# Changing a minibinder against toxin CcdB

The target was the toxin CcdB from Enterobacterales.

Target sequence: MSQFDVYRNPSVKSNPLWPYYLIIQHDYFEDLSTRLVVPLVSKNDLSLNQKRITPLVNVNGADYYVFTPAMTFLDAKKINKMDFVCNVTASRSEIISAFDALLTNT

Starting binder: GPKVIILPYEPYLEFDEEEEKLVDLIADEIEKIADNLSDEEIKERVKKKFKEKLNIDIDVIIYKKKDGDIFLQVFPKGEMPIGYKNYLN

The predicted pose of the binder on its target:
């Protein structure tokens, strides 16, 4: 698992709301037992008001908001490689800019 | 009517099996009346049901999908993140 990997949310109760999550932690810190993650929310399911901190990424041809306010961590051992979907490094600039805005208002 | 789904406060986690049965019963009860209630009325009814059936004081975040389905994320009282509504809907 690597930075900007997208995984399926395995929770059958919450995945209709948050179908995927995104790893934001840099690979240099892969020896940590935890991974910082952010939920993805379908653009077709919710309308978000603050797009500065919720940029869009494309997953399987559909647009998803990166909902940075709900950043959390997961136990790395509970991240199942069979749930891997894609990597969105192509959106790195937008994702990092959203965290700059959230963390420093810049 | 719309489906009502109650979520635990930790993302990507699920209730244990015994808790899930009680939570699902509460969700079913709210589902029957949700069409006639405002968001705030739904939150107050959920808080009341958790107190009655589980003896737990909670706070609630509501997410309404465009298809009408309602997700209720429940937190122990005083542990709900604040300001999320400024970025929802």

All structures and binding effects described here were predicted by computer, not measured in a laboratory.

## Mutant 1

As far as binding goes, E20D/Y63F/K65L was predicted to be neutral, so the starting binder remained the current lead. The shorter D20 kept the salt bridge to target K13. On the binder's second strand, L65 gave up lysine's salt bridge to target D45 and hydrogen bond to the P16 backbone. Both L65 and F63 reached target L46, perhaps compensating with hydrophobic contact.

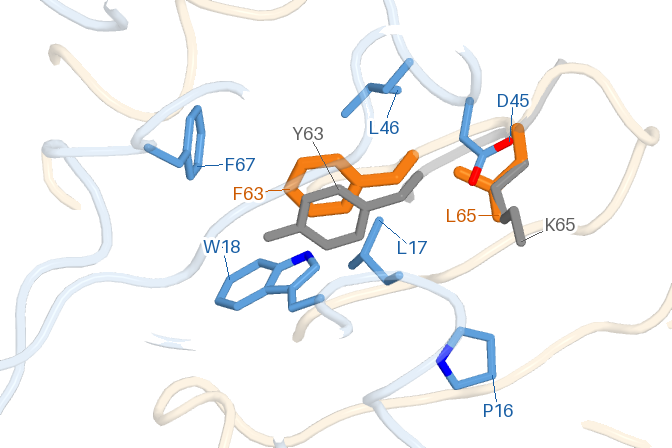
K65L and Y63F near target P16, L17, W18, D45 and L46, with old side chains gray, new ones orange and target residues blue. In every panel, a dashed line is a polar contact in that particular model; the discussion ignores those that don't recur across predictions.

## Mutant 2

Carrying L7A/E20Q/K65F, the modelled complex appeared far less stable than the current lead. No reliable binding geometry emerged. The changes shortened a side chain lying against target K13 and S14 and removed charges paired with target K13 and D45, any of which may have mattered.

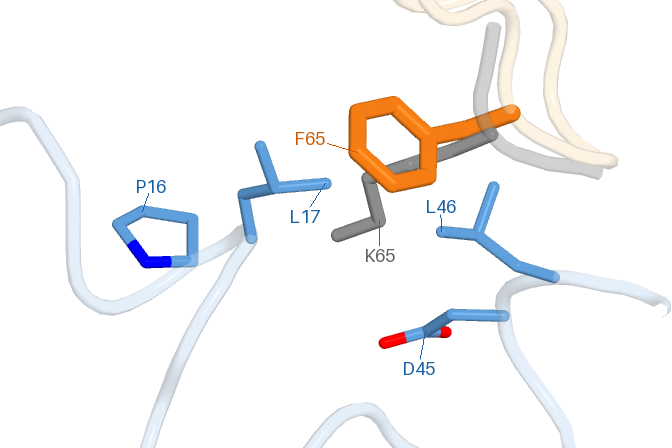
K65F, laid onto the earlier design's pose, near target P16, L17, D45 and L46.

## Mutant 3

The predicted effect of Y12I/K65N/Y84L/Y87T was unfavorable for binding. This mutant could not be placed with confidence either. Besides K65's charge, it lost broad aromatic surfaces: loop residue Y12 had touched target Y21, T72 and L74, while Y84 and Y87, in the third helix, had covered target P69/A70 and Q50/I53 respectively.

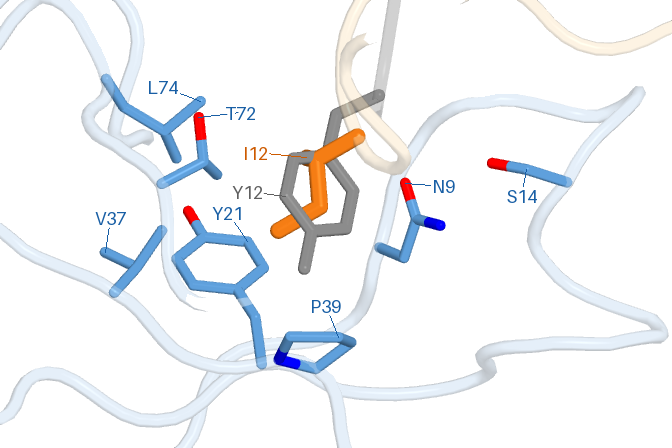
Y12I near target N9, Y21, T72 and L74.

## Mutant 4

For I5G/F71Y/Y84F, the predicted verdict was an equivalent binder, and the lead stood. I5 had only grazed the target, and Y71 rested on target P16 and L17 as phenylalanine had. F84 lost a hydrogen bond to the target's P69 backbone but reached F67, possibly an even trade.

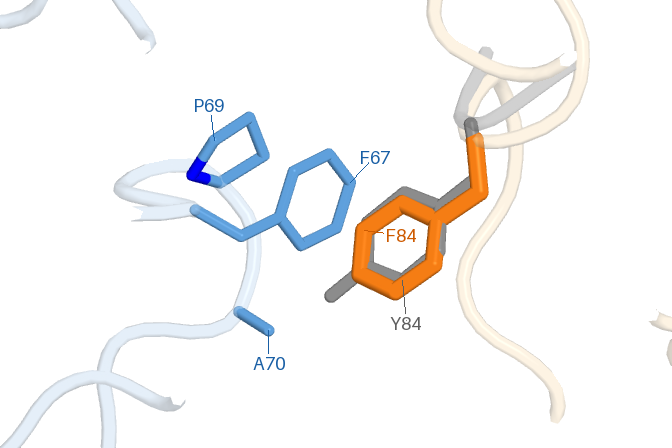
Y84F near target F67, P69 and A70.

## Mutant 5

In terms of binding, Y12H/Y63W/Q73T/N89S was computed to be neutral, and it was set aside. H12 exchanged tyrosine's broad contact for a hydrogen bond to target T72. The larger W63 extended beyond target L17 and W18 to L46 and F67, suggesting room for a bigger ring on that hydrophobic patch.

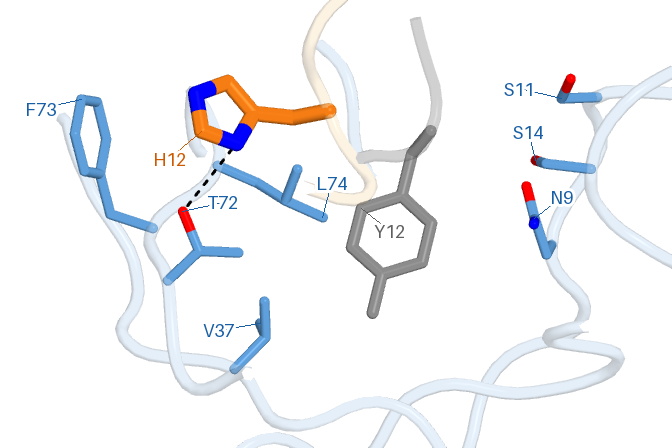
Y12H near target S14, T72, F73 and L74.

## Mutant 6

With L7I/Y9F/N55G/Y84F, the predicted complex appeared more stable, and this mutant became the current lead. I7 stayed against target K13 and S14, G55 made no lasting contact, and F84 again reached target F67. Loop residue F9 settled on target A70 and T72, where tyrosine had found no steady hold. Nearby, the binder's E10 gained a backbone hydrogen bond to T72, while its Y12 lost contacts. This rearranged loop may explain the gain, though no change was tested alone.

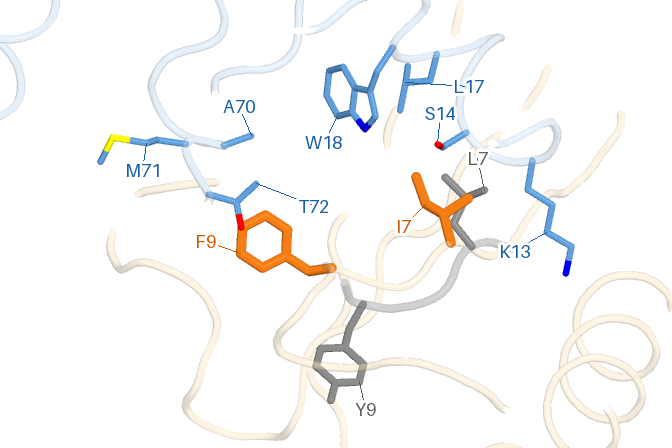
L7I and Y9F near target K13, S14, A70 and T72.

## Mutant 7

F9H/D24E/K65R/F84M had an unfavorable predicted effect on binding. E24 and R65 preserved their salt bridges to target K13 and D45, but the more polar H9 and flexible M84 both lost steady contact. Losing the hydrophobic cover around target A70 was a plausible cause.

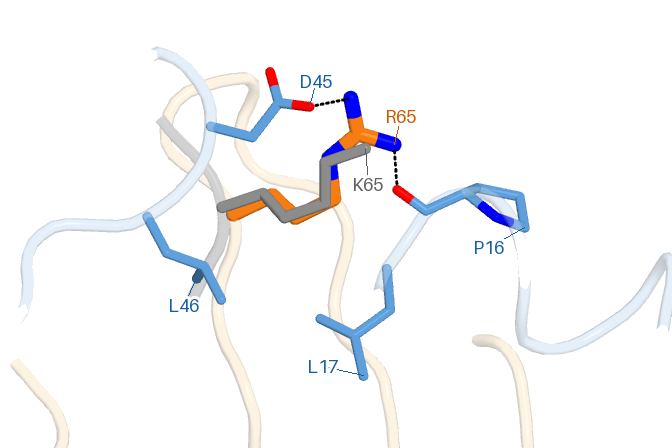
K65R near target P16, L17, D45 and L46.

## Mutant 8

The prediction for K66P/F71A was a severely impaired binder. It yielded no trustworthy pose. Loop residue K66 had run along target K43 to L46, pairing backbone to backbone with D45. Proline lacks an amide hydrogen and restricts the backbone, so it may have disrupted that pairing, while alanine removed the ring covering target P16 and L17.

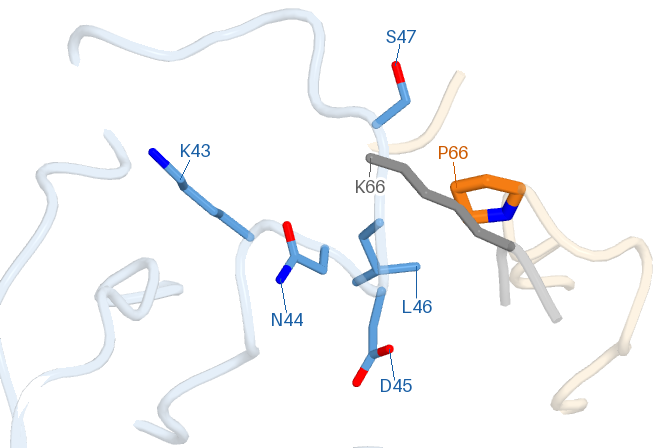
K66P near target K43 to S47.

## Mutant 9

For binding, I7T/E10Q/E20K/F84L was predicted to be detrimental. The binder shifted on the target. T7 still touched target K13 and S14, but Q10 bonded to the target's F73 backbone instead of T72, and L84 made no steady contact. K20 replaced the salt bridge to target K13 with a meeting of like charges, probably an added cost.

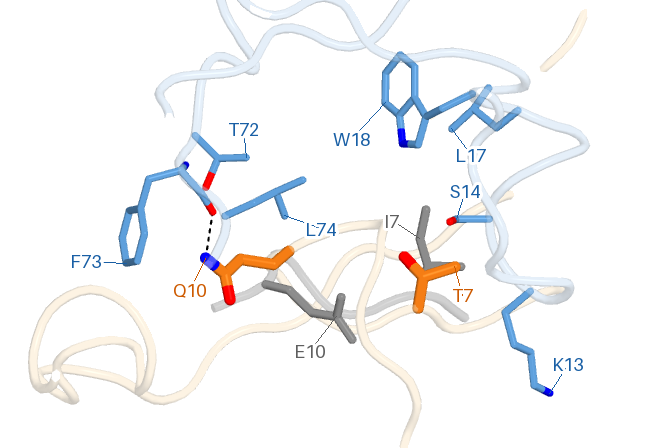
I7T and E10Q near target K13, S14, T72 and F73.

## Mutant 10

Carrying I7L/E10G/E20D/N89Q, the modelled complex looked less stable than the current lead. L7 and D20 kept their target partners. However, G10 lost the backbone hydrogen bond to target T72, and the terminal Q89 lost asparagine's bonds to target S47. Those losses may have outweighed the contacts regained by the binder's Y12.

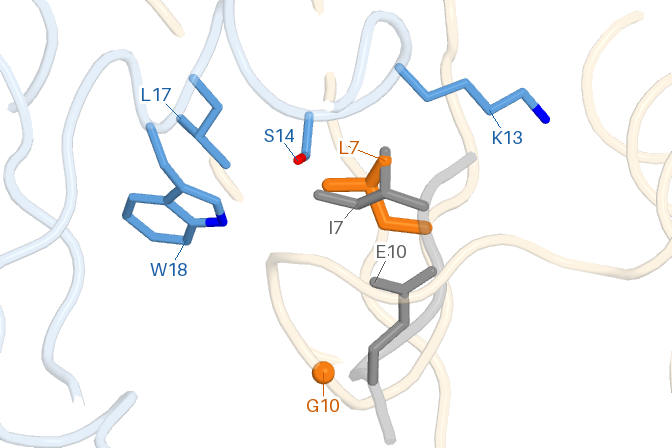
I7L and E10G near target K13, S14, L17 and W18.

## Mutant 11

The computed effect of Y63R/K66Y was strongly unfavorable for binding. No dependable pose was found. Arginine would bring a charge to the hydrophobic patch of target L17, W18, L46 and F67, and tyrosine might fit poorly along the target's D45 loop. Either could have been responsible.

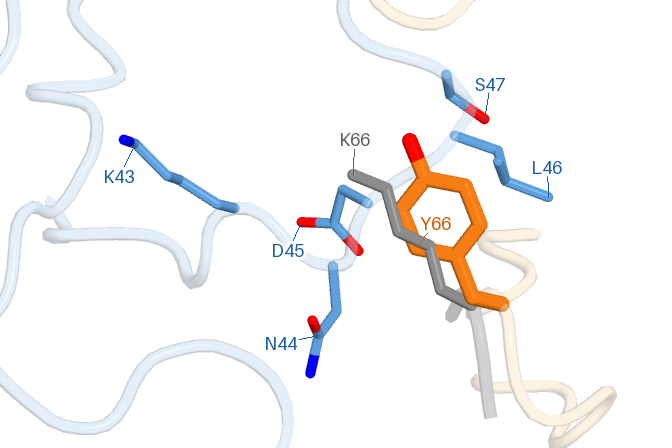
K66Y near target K43 to S47.

## Mutant 12

Y63F/F84M was predicted to be an improved binder and became the current lead. F63 covered the same hydrophobic patch without a hydroxyl to accommodate, and the binder's Q73 gained a hydrogen bond to target W18. Unlike in mutant 7, M84 touched target P69 and A70, though it missed F67. The contacts did not clearly explain the gain.

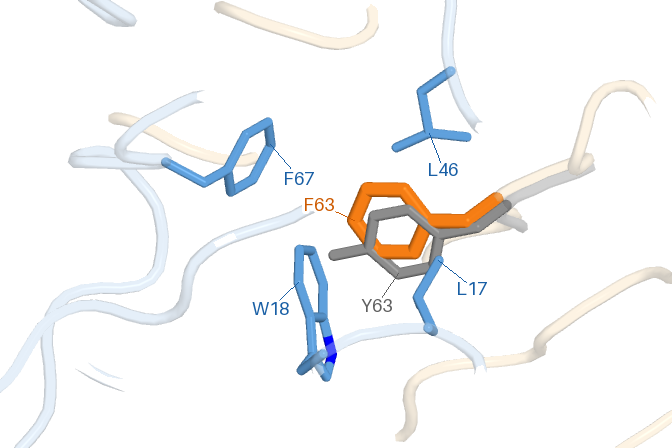
Y63F near target L17, W18, L46 and F67.

## Mutant 13

As far as binding goes, P11G/Q73E/M84Y was predicted to be highly beneficial, making it the current lead. The restored Y84 recovered contact with target F67 and formed a backbone-to-backbone hydrogen bond with P69. E73, on the third strand, kept the bond to target W18. G11 only brushed the target, but its flexibility may have let neighboring E10 settle against target T72 and L74. The binder's N86 also bonded to the target's L102 backbone. Credit belonged to the changes jointly.

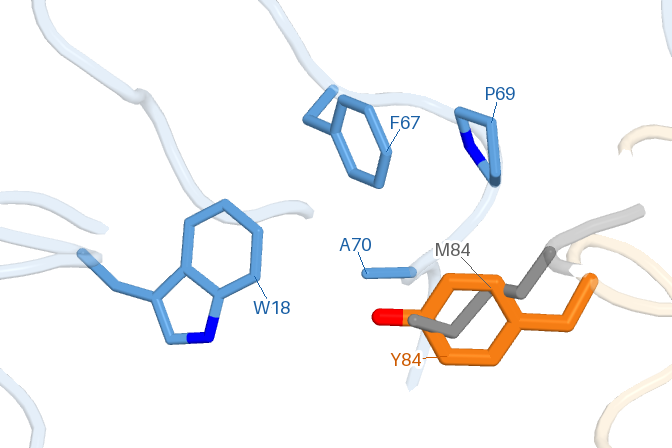
M84Y near target W18, F67, P69 and A70.

## Mutant 14

With Y12F/K66A/Y84F, the predicted complex appeared much less stable than the current lead. A66 kept the backbone bond to target D45 but lost lysine's wider contact with N44 to S47. F12 left target F73, and F84 lost its hold on target P69. Since F84 had been tolerated earlier, its cost probably depended on context, or the damage lay with the other changes.

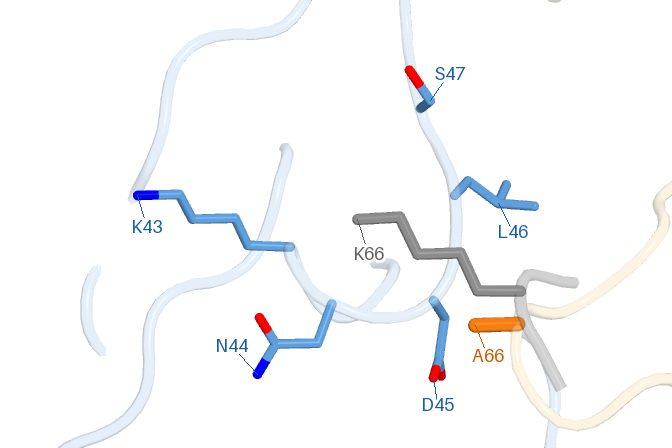
K66A near target K43 to S47.

## Mutant 15

The predicted effect of E20D/E31Q/I33V, all in the first helix, was strongly unfavorable. D20 retained the salt bridge to target K13, and binder positions 31 and 33 had no steady target contact before or after. Elsewhere, the binder lost hydrogen bonds to target P69 and L102. The effect may have been indirect, as the local contacts did not explain it.

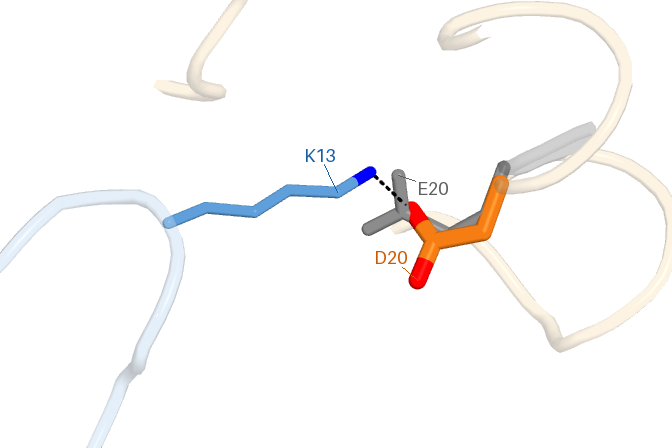
E20D near target K13.

## Mutant 16

For I5T/K65L/F75M, the computed verdict was an equivalent binder, leaving the lead in place. T5 still skimmed target K13, and M75 had no steady contact. As in mutant 1, L65 traded lysine's polar bonds for contact with target L46, suggesting that the D45 salt bridge was replaceable.

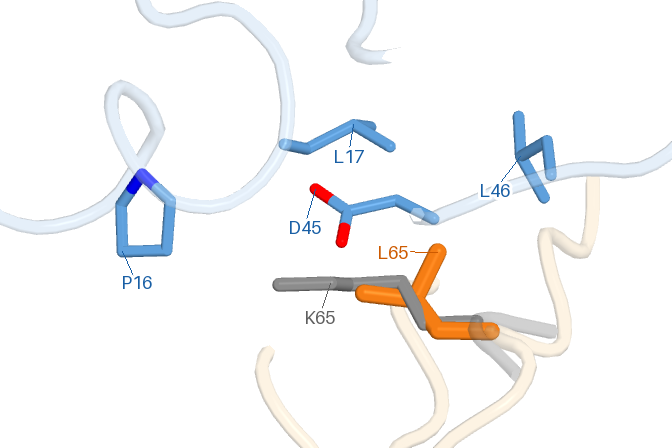
K65L near target P16, L17, D45 and L46.

## Mutant 17

In terms of binding, E20D/K65I was predicted to be very detrimental. D20 still paired with target K13. Unlike leucine, I65 touched only target D45, and neighboring K66 lost contact with target L46 and S47. Isoleucine's branching near the backbone may have fitted poorly, but E20D also appeared in mutant 15 and could have contributed.

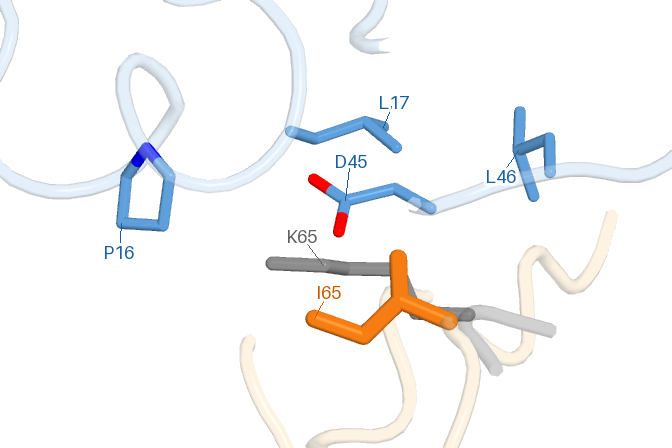
K65I near target P16, L17, D45 and L46.

## Mutant 18

Carrying F63L/G83F/Y84R/Y87L, the modelled complex appeared far less stable than the current lead. L63 and R84 both lost target F67, and R84 also lost the backbone bond to P69. L87 no longer reached target I53 or hydrogen-bonded to Q50, while bulky F83 merely grazed target L102. Stripping aromatic rings from this largely hydrophobic surface was the likeliest cause.

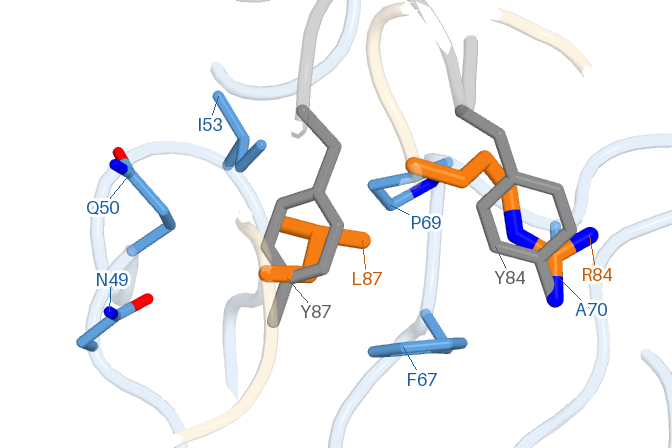
Y87L and Y84R near target Q50, I53, F67, P69 and A70, with the old binder laid onto the new pose.

## The final design

Mutant 13 was the best overall, with a confidently modelled interface and much better predicted binding than the starting binder. It carried L7I/Y9F/P11G/N55G/Y63F/Q73E, and position 84 had returned to tyrosine.

Final sequence: GPKVIIIPFEGYLEFDEEEEKLVDLIADEIEKIADNLSDEEIKERVKKKFKEKLGIDIDVIIFKKKDGDIFLEVFPKGEMPIGYKNYLN

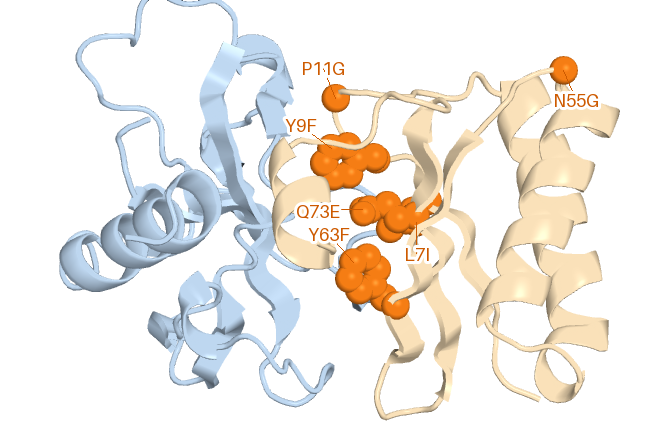
The whole final complex, with the target pale blue, the binder pale orange and side chains that differ from the start shown as orange spheres.

## What CcdB wants from a binder

The predictions favored aromatic rings over the target's hydrophobic surfaces: binder F63 on target L17, W18 and F67; F71 on P16 and L17; F9 on A70 and T72; Y84 on F67, P69 and A70; and Y87 on Q50, I53, F67 and P69. Other aromatics were tolerated at binder positions 63 and 71, and phenylalanine or methionine served at 84 in some combinations.

Around this core, they favored binder I7 and the acidic E20 and D24 beside target K13, a flexible G11 next to E10 at target T72, and a hydrogen-bonding E73 at target W18. Along the target's D45 loop, they favored lysine at binder position 66 and lysine or leucine at 65.

Changes to avoid, judging from the poorer predictions, included shrinking or charging the aromatic core, replacing K66 or E10, putting a positive charge opposite target K13 and placing isoleucine at 65. Even the conservative E20D accompanied large predicted losses in the final design. Because every mutant combined changes, these preferences remain inferences about individual positions.